# An antibody Fv against an HxlR family regulator, mutation by mutation

A helix-borne lysine stands out at this site, its side chain held by backbone groups of the antibody's third heavy-chain loop. It belongs to the target, an HxlR family transcriptional regulator from Paenibacillaceae. Every structure and outcome here is a model's prediction, and none has been measured.

Target: MKEFDVSCIETISEVLQFLSGKWTFLVITELLKEPQRFNQLRRNLGNVNTKGLTDTLRNLEEHQMIRREVFPTVPVTVEYSITDKGKAFSDIFTEINRWKKEWDLKLVTH

Starting Fv: VH: QVQLQQSGAELMKPGASVKISCKSTGYSITDDIMEWIKQRPGHGLEWIGEIVPGELIINYNEKFKGKATFTADTSSNTAYMQLSSLTFEDSAVYYCARVPLSGELNVMDYWGQGTSVTVSS VL: DIVMTQSPSSLSASLGGRVTITCKASQDIEKYLGWYQHRPGKGPRLLIHYTSELAPGIPSRFSGGGSGRDYSFNISNLEPEDIATYYCLQSLSFFTFGGGTKLEIK

Predicted structure:
Amino acid sequence: MKEFDVSCIETISEVLQFLSGKWTFLVITELLKEPQRFNQLRRNLGNVNTKGLTDTLRNLEEHQMIRREVFPTVPVTVEYSITDKGKAFSDIFTEINRWKKEWDLKLVTH
Amino acid sequence: QVQLQQSGAELMKPGASVKISCKSTGYSITDDIMEWIKQRPGHGLEWIGEIVPGELIINYNEKFKGKATFTADTSSNTAYMQLSSLTFEDSAVYYCARVPLSGELNVMDYWGQGTSVTVSS
Amino acid sequence: DIVMTQSPSSLSASLGGRVTITCKASQDIEKYLGWYQHRPGKGPRLLIHYTSELAPGIPSRFSGGGSGRDYSFNISNLEPEDIATYYCLQSLSFFTFGGGTKLEIK
Repeated sequence: MKEFDVSCIETISEVLQFLSGKWTFLVITELLKEPQRFNQLRRNLGNVNTKGLTDTLRNLEEHQMIRREVFPTVPVTVEYSITDKGKAFSDIFTEINRWKKEWDLKLVTH
Repeated sequence: QVQLQQSGAELMKPGASVKISCKSTGYSITDDIMEWIKQRPGHGLEWIGEIVPGELIINYNEKFKGKATFTADTSSNTAYMQLSSLTFEDSAVYYCARVPLSGELNVMDYWGQGTSVTVSS
Repeated sequence: DIVMTQSPSSLSASLGGRVTITCKASQDIEKYLGWYQHRPGKGPRLLIHYTSELAPGIPSRFSGGGSGRDYSFNISNLEPEDIATYYCLQSLSFFTFGGGTKLEIK
């Protein structure tokens, strides 16, 4: 039997809290494809509101899942990209998907 | 207490440009989103676009691309909207309004008093 | 583009009465809907956000509801200060205002 100690529960809970945003997974998915600007992300996510997307980007940057780069162009250019930490985290999403598909098949075949 | 104070009324000729200011007090404009809204006489409210000075983000309603330009001066805590190539259809009251980035509010909570722009020959 | 259809365009009611204003969205807006009061010569005032949440300092005689595409707004115990134009606002994707409702109190 596998048990989680208090430290493990706290660590997993923190991750689940920062992942709880409506747009968090979709932003990660988009930036896995290529670096993008804010308005490119907005369009690719179906024209999400600015507060929601800004909150999501700030949260992901705070947790070092993405990086924000400011280029000294005229006008100033801001680009978002996935970090190595963010890329590594995508394996967790793959496992979530595998678990869900496995159990959906089990429930259908019973 | 949050307040947004806009510049005064403008009487303009067709083809000119005008710049409207929106000075914020009670918070830093780098913390939040500034929205710009148009109201023509006898018409409702229309969203022009937004600026997020702290994130260097600017978004325009497609209808107003090329017409409106947003800037901000963080040292004076003032946002600006410039309207170019004015026509009679640009005659309206223009508002600035804030959307806070903190908390759960996703609509404008504080508005400026409005700036009347009249375009006549 | 999300279109907001607001009804009625105008209405008249008595002091102490009750009025209802509706907004219909062209698509599901997931309760991302606010209600504003606009008196001439002043900036609009936020009354309700997220369909039913009262903004700070707004009395409970203002209320809102709905889901999906269909939303409503109510004012009870009408007071003279309620003479204004009222707008709904969707905030799911950018911003779209309803056409407005002009309220007069007789």

Binder residues carry the prefix VH or VL and are numbered sequentially along each chain, not by an antibody scheme. Unprefixed residues belong to the target.

In the starting model, CDR-H3 holds that lysine, Lys51. CDR-H2 stretches from Phe38 and Asn39 past Thr50 to Arg58 and Arg68, while CDR-L3 meets the loop bearing Asn47 and Asn49. Each variant is built on the running best and compared with it.

## VH Trp57 and VL Asn93

Tryptophan in place of VH Ile57, with asparagine in place of VL Ser93, is predicted to be worse. The isoleucine rests against Phe38, and the serine hydrogen-bonds to the backbone of Asn47. The variant has no reliable placement, so its contacts are unknown. The indole may be too bulky, but either mutation could be responsible.

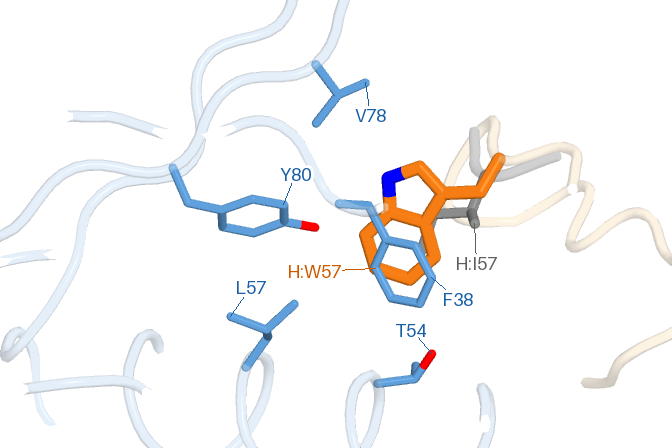
Tryptophan in place of VH Ile57 near Phe38, Val78 and Tyr80, with the old side chain gray, the new one orange and target residues blue. Here and below, any dashes link polar atoms that lie close in one sampled model; the text goes by what most predictions agree on, which may be fewer bonds.

## VH Gln55 and VL Tyr93

Glutamine in place of VH Glu55, with tyrosine in place of VL Ser93, leaves a weaker predicted binder. The glutamate forms salt bridges with Arg58 and Arg68, which a neutral amide cannot, and tyrosine is far larger than the serine beside Asn47. The model cannot position this variant with confidence, and the two effects remain entangled.

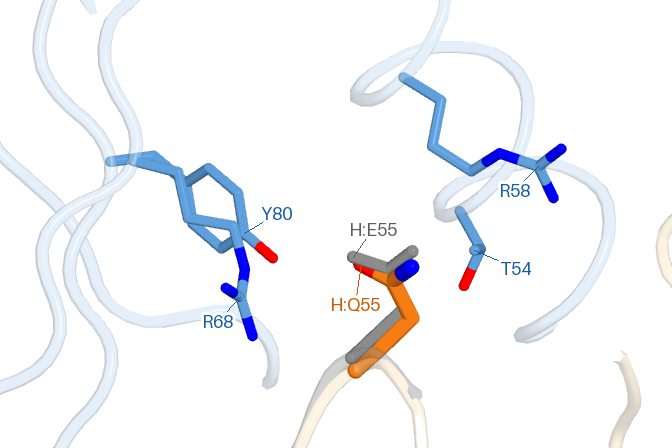
Glutamine in place of VH Glu55, with Thr54, Arg58 and Arg68.

## VH Ile52, Pro58 and His101, and VL Ala94

Under isoleucine in place of VH Val52, proline in place of VH Ile58, histidine in place of VH Leu101 and alanine in place of VL Phe94, predicted affinity drops sharply. The original residues respectively graze Thr50, bond to Asn39 through the backbone, lie against Lys51 and Thr54, and cover Arg42 and Asn47. No dependable complex emerges. Proline, which constrains the backbone and lacks an amide hydrogen, is one suspect among four.

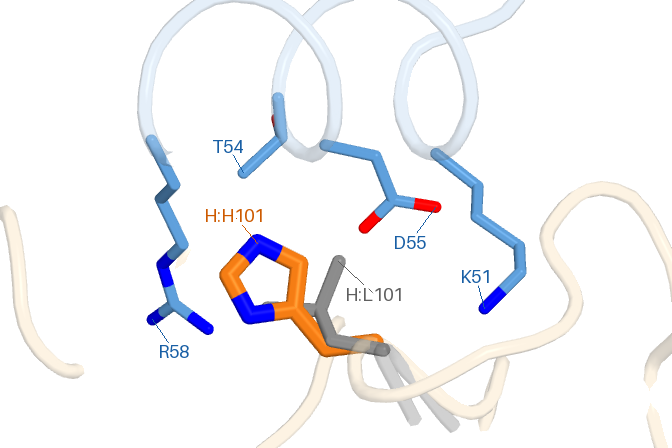
Histidine in place of VH Leu101, laid onto the earlier design's pose near Lys51 and Thr54.

## VH Phe57 and Val59

The binder with phenylalanine in place of VH Ile57 and valine in place of VH Asn59 roughly matches the running best in predicted binding. The new ring keeps the hydrophobic contact with Phe38. Valine gives up the asparagine's hydrogen bonds to Asn39 and Thr50 and only skims the surface. Those bonds may be dispensable, unless the ring offsets their loss.

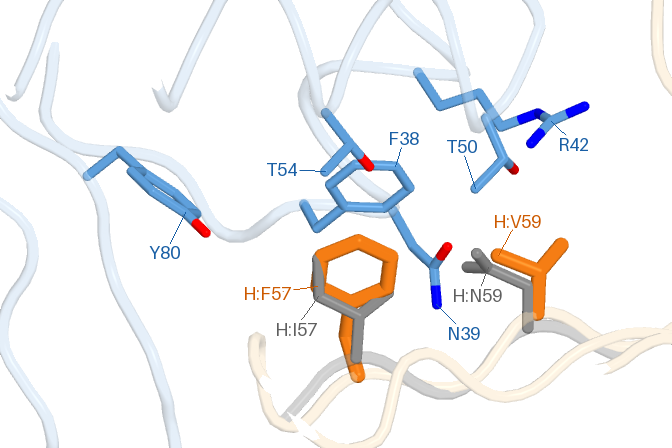
Valine in place of VH Asn59 and phenylalanine in place of VH Ile57, with Phe38, Asn39, Arg42 and Thr50.

## VL Val94

Our model suggests that valine in place of VL Phe94 enhances recognition of the target. The ring's contact with Arg42 and Asn47 gives way to a main-chain hydrogen bond with Asn47, while VL Ser93 loses its own bond to that residue. A smaller side chain plausibly lets the two backbones approach. This variant becomes the running best.

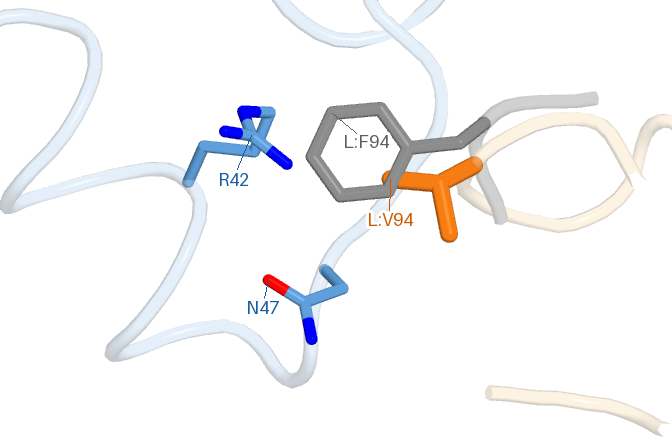
Valine in place of VL Phe94, with Arg42 and Asn47.

## VH Ser105 and VL Tyr92

When serine in place of VH Leu105 and tyrosine in place of VL Leu92 are introduced, the modelled complex is about as tight as before. VH Ser105 and VH Ser102 make no backbone bond to Lys51, though both positions do in the running best. VL Tyr92 keeps a bond to Asn49 but loses the backbone-to-backbone pairing. Perhaps in compensation, VH Asn106 engages Asn49 and Lys51, and VL Ser93 regains Asn47. Neither mutation is kept.

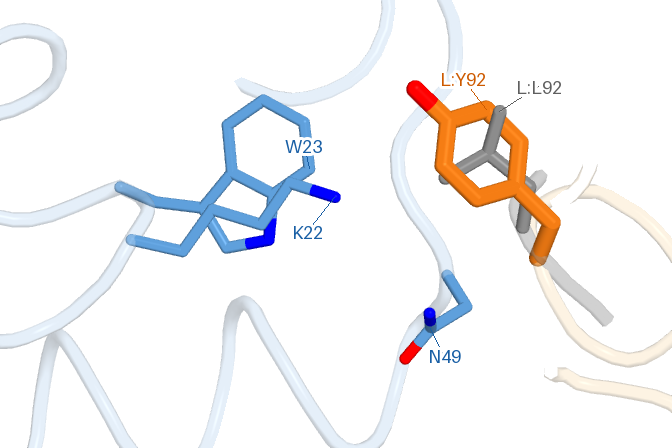
Tyrosine in place of VL Leu92, with Lys22, Trp23 and Asn49.

## VH Ser55

For serine in place of VH Glu55, the computed call is worse. The salt bridges, the contact with Thr54 and the backbone bond to Arg68 all disappear. The binder adopts another pose, in which the serine just brushes Val70. Loss of charge or loss of bulk could explain this.

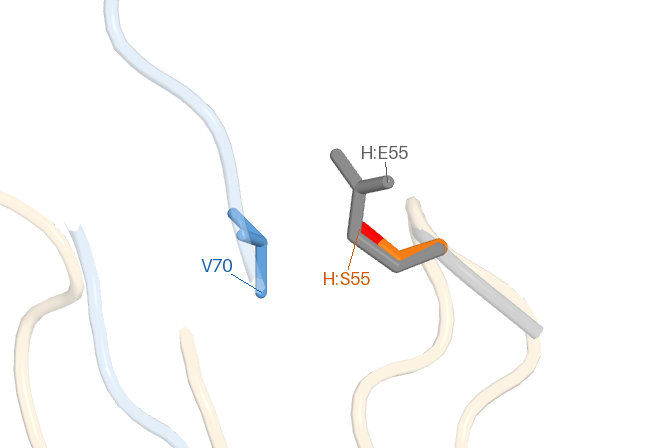
Serine in place of VH Glu55 near Val70, with the old binder laid onto the new pose.

## VH Tyr55

Tyrosine in place of VH Glu55 leaves an about equally good binder in the prediction. It also forfeits the salt bridges, yet stays against Thr54 and preserves the backbone bond to Arg68. Charge therefore looks optional here if the side chain covers enough surface, as serine presumably cannot. The running best stands.

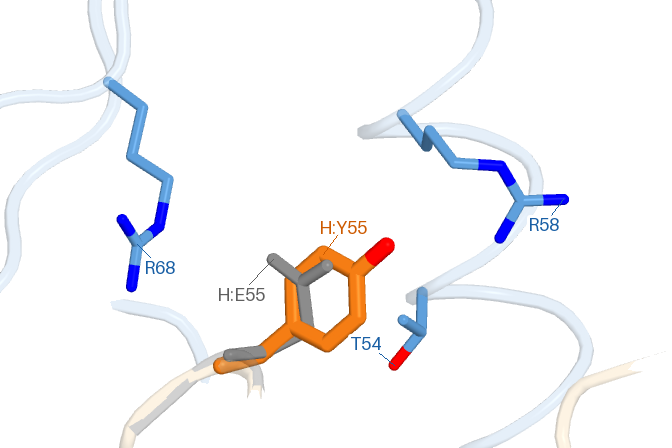
Tyrosine in place of VH Glu55, with Thr54, Arg58 and Arg68.

## VH Leu57 and Asp103, and VL His30 and Met93

Under leucine in place of VH Ile57, aspartate in place of VH Gly103, histidine in place of VL Glu30 and methionine in place of VL Ser93, expected affinity falls steeply. The original residues respectively meet Phe38, bond to Lys51 through the backbone, form a salt bridge with Lys22 and touch Asn47. The variant's placement is too uncertain to read. Aspartate might distort the loop or repel Asp55, and histidine removes a complementary charge, but neither explanation is tested alone.

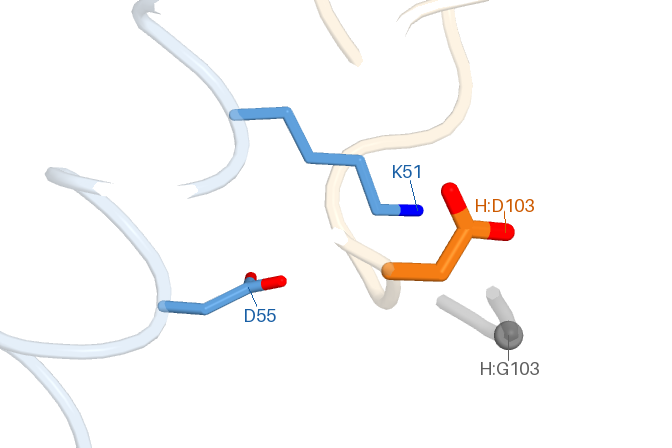
Aspartate in place of VH Gly103, laid onto the earlier design's pose near Lys51 and Asp55.

## VH Arg50

The binder with arginine in place of VH Glu50 is predicted to underperform the running best by a wide margin. The glutamate nestles against Thr50 and hydrogen-bonds to it. The arginine instead bonds to the backbone of Thr73, in a different pose. A long, positive side chain probably fits poorly at a site bordered by Arg42 and Lys51.

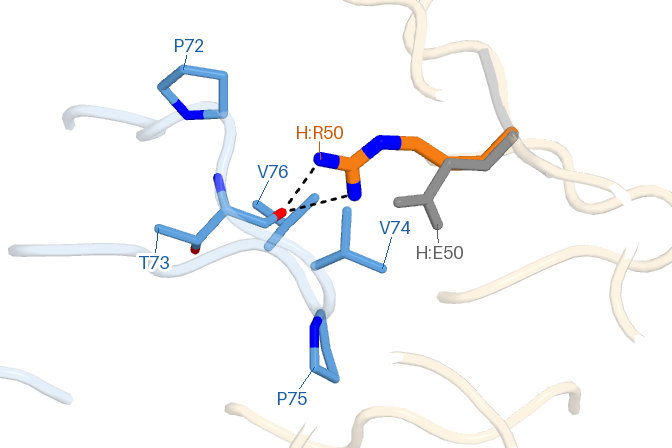
Arginine in place of VH Glu50 near Pro72, Thr73 and Val74, with the old binder laid onto the new pose.

## VH Val56, Met101 and Ile105, and VL Ile92

Our model suggests that valine in place of VH Leu56, methionine in place of VH Leu101, isoleucine in place of VH Leu105 and isoleucine in place of VL Leu92 hardly affect recognition. The valine adds Val76 to the contact with Val78. The methionine lies along Lys51 and Thr54, without the leucine's backbone bond. The isoleucines retain main-chain bonds to Lys51 and Asn49, respectively. These hydrophobic exchanges seem tolerated as a set, but none is adopted.

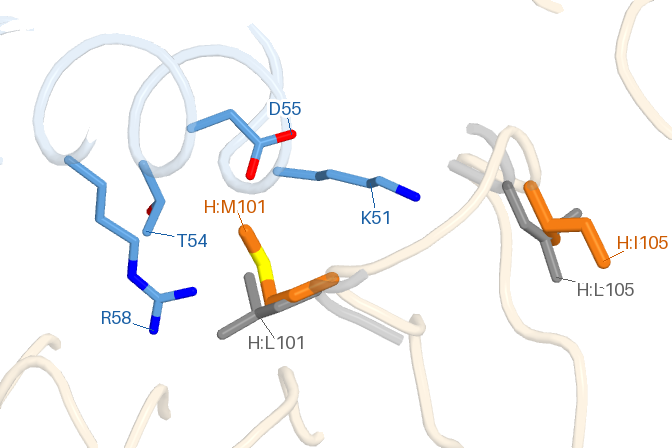
Methionine in place of VH Leu101 and isoleucine in place of VH Leu105, with Lys51, Thr54 and Arg58.

## VL Tyr92

When tyrosine in place of VL Leu92 is introduced alone, the predicted complex is essentially no different in strength. Its backbone still bonds to Asn49, though the main-chain pairing is again lost. VH Asn106 gains contact with Lys51, while VH Leu105 and VL Val94 lose their backbone bonds. With this position binding through its backbone, the side chain may matter little. The running best is unchanged.

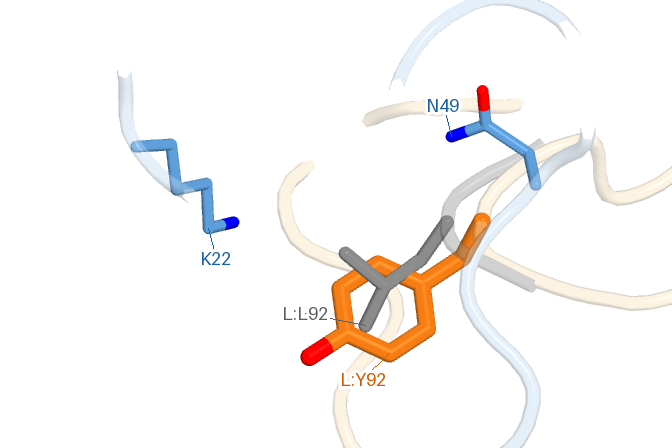
Tyrosine in place of VL Leu92, with Lys22 and Asn49.

## VH Ser55, Tyr101 and Phe105, and VL Glu93

For serine in place of VH Glu55, tyrosine in place of VH Leu101, phenylalanine in place of VH Leu105 and glutamate in place of VL Ser93, the computed call is far worse. The model finds no convincing arrangement. VH Ser55 is already unfavorable alone, and two rings may crowd the loop where the leucines bond to Lys51. Every replacement of VL Ser93, beside Asn47, has accompanied a loss, though always with other mutations.

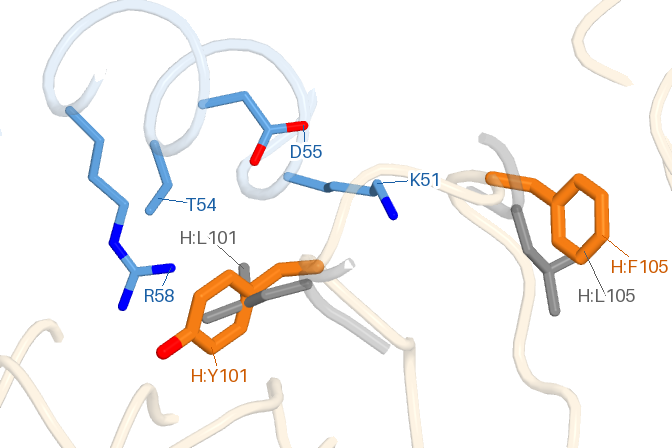
Tyrosine in place of VH Leu101 and phenylalanine in place of VH Leu105, laid onto the earlier design's pose near Lys51 and Thr54.

## VH Ser58 and Phe59

Serine in place of VH Ile58, with phenylalanine in place of VH Asn59, leaves predicted binding about equally good. The serine preserves the backbone bond to Asn39. The ring trades hydrogen bonds to Asn39 and Thr50 for a seat against Asn39 and Arg42. VH Glu50 gains a salt bridge with Arg42, and contact with Lys51 shifts from VH Leu105 to VH Asn106. The exchanges apparently balance, and the pair is not retained.

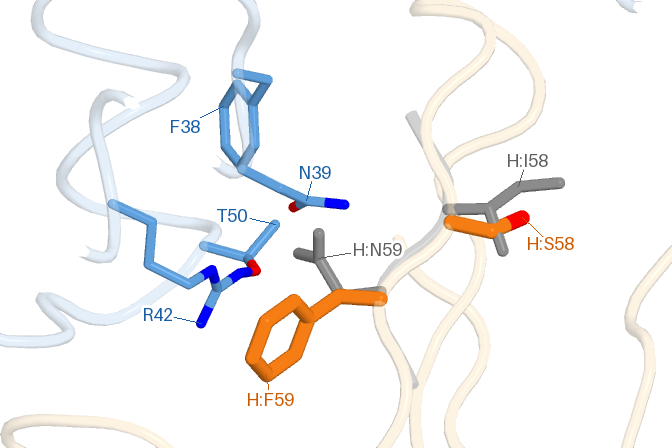
Phenylalanine in place of VH Asn59 and serine in place of VH Ile58, with Asn39, Arg42 and Thr50.

## VH Leu57 and Tyr99

Under leucine in place of VH Ile57 and tyrosine in place of VH Val99, modelled affinity holds roughly steady. The leucine reaches Val78 as well as Phe38, and the tyrosine meets Lys51 as the valine does. However, VH Leu56 leaves Val78 and VH Ile33 leaves Lys51, so coverage seems merely redistributed. VH Glu50 pairs with Arg42, while VH Asn59 loses its bond to Thr50. Neither mutation goes forward.

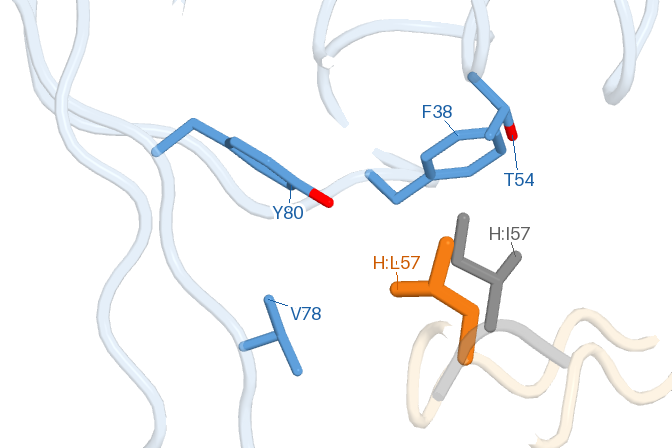
Leucine in place of VH Ile57, with Phe38, Val78 and Tyr80.

## VH Tyr55 and Ser105

The binder with tyrosine in place of VH Glu55 and serine in place of VH Leu105 is predicted to outbind the running best. The tyrosine again sheds the salt bridges while keeping Thr54 and the bond to Arg68. The serine loses the leucine's backbone bond and only grazes Lys51, which VH Asn106 now contacts. VH Asn59 switches its hydrogen bonding from Asn39 and Thr50 to Arg42, and VL Ser93 bonds to Asn47 again.

Each mutation has appeared in a neutral variant, so the gain seems to need the combination, though the contacts do not clearly explain why. This becomes the running best.

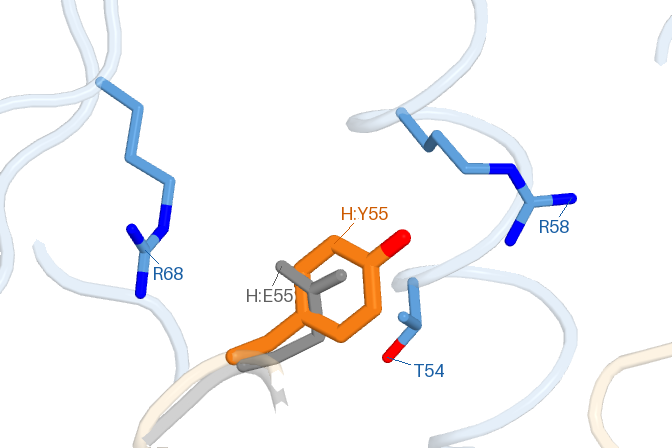
Tyrosine in place of VH Glu55, with Thr54, Arg58 and Arg68.

## VH Asp58 and Thr59, and VL Gly91 and Tyr92

Our model suggests that aspartate in place of VH Ile58, threonine in place of VH Asn59, glycine in place of VL Ser91 and tyrosine in place of VL Leu92 together enhance recognition. The aspartate keeps the backbone bond to Asn39 and brings negative charge to a basic surface. The threonine bonds to Asn39 and leans on Arg42, replacing the asparagine's bond to that arginine. Both VL positions still bond to Asn49, although the main-chain pairing at VL position 92 goes. VH Ser105 takes up a backbone bond to Lys51 as VH Leu101 releases one. No single mutation can be credited, and all four are carried forward.

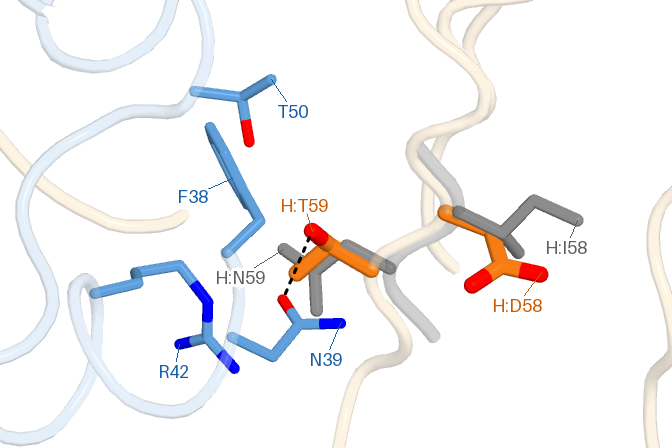
Threonine in place of VH Asn59 and aspartate in place of VH Ile58, with Phe38, Asn39 and Arg42.

## The resulting design

This last variant is the best overall, with a confidently modelled interface and far better predicted binding than the start. It carries VH Tyr55, Asp58, Thr59 and Ser105, and VL Gly91, Tyr92 and Val94.

Final Fv: VH: QVQLQQSGAELMKPGASVKISCKSTGYSITDDIMEWIKQRPGHGLEWIGEIVPGYLIDTYNEKFKGKATFTADTSSNTAYMQLSSLTFEDSAVYYCARVPLSGESNVMDYWGQGTSVTVSS VL: DIVMTQSPSSLSASLGGRVTITCKASQDIEKYLGWYQHRPGKGPRLLIHYTSELAPGIPSRFSGGGSGRDYSFNISNLEPEDIATYYCLQGYSVFTFGGGTKLEIK

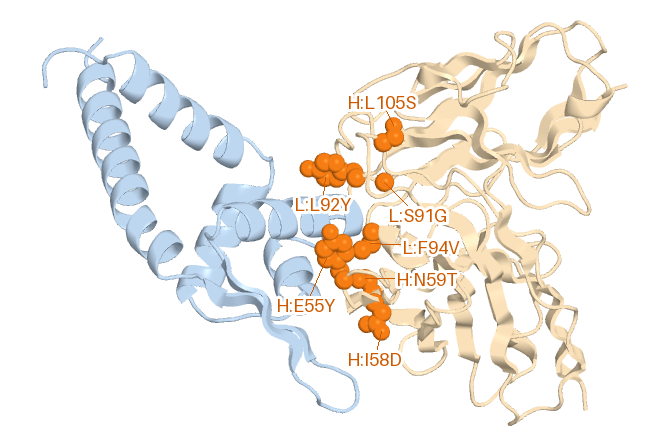
The final complex, with the target pale blue, the binder pale orange and side chains that differ from the start as orange spheres.

## What this target wants

The predictions favor a binder that holds the target largely through its backbone. VH Pro100, Ser102, Gly103 and Ser105 bond to Lys51 this way, with VH Ile33, Leu101 and Asn106 lying against it. VL positions 91 and 92 do likewise for Asn49, and VH position 58 for Asn39. VL Ser93 bonds to Asn47 and is safest left alone. At VL position 94, valine is preferred to phenylalanine, although it makes no notable contact in the final model.

In CDR-H2, the predictions favor glutamate at VH position 50 against Thr50, and a substantial side chain at VH position 55 over Thr54 and Arg58, with tyrosine preferred alongside VH Ser105. Medium-sized hydrophobic residues suit VH positions 56 and 57, facing Val78 and Phe38. VH position 59 accepts varied chemistry, with threonine in the best combination. VL Glu30 complements Lys22, whereas VH Lys65 sits near the like-charged Arg43, a possible liability that remains untested.

The clearest things to avoid are arginine at VH position 50 and serine at VH position 55. Proline at VH position 58, tryptophan at VH position 57, aspartate at VH position 103 and aromatic residues at VH positions 101 and 105 also warrant caution, though they appear only in combined variants predicted to bind less well.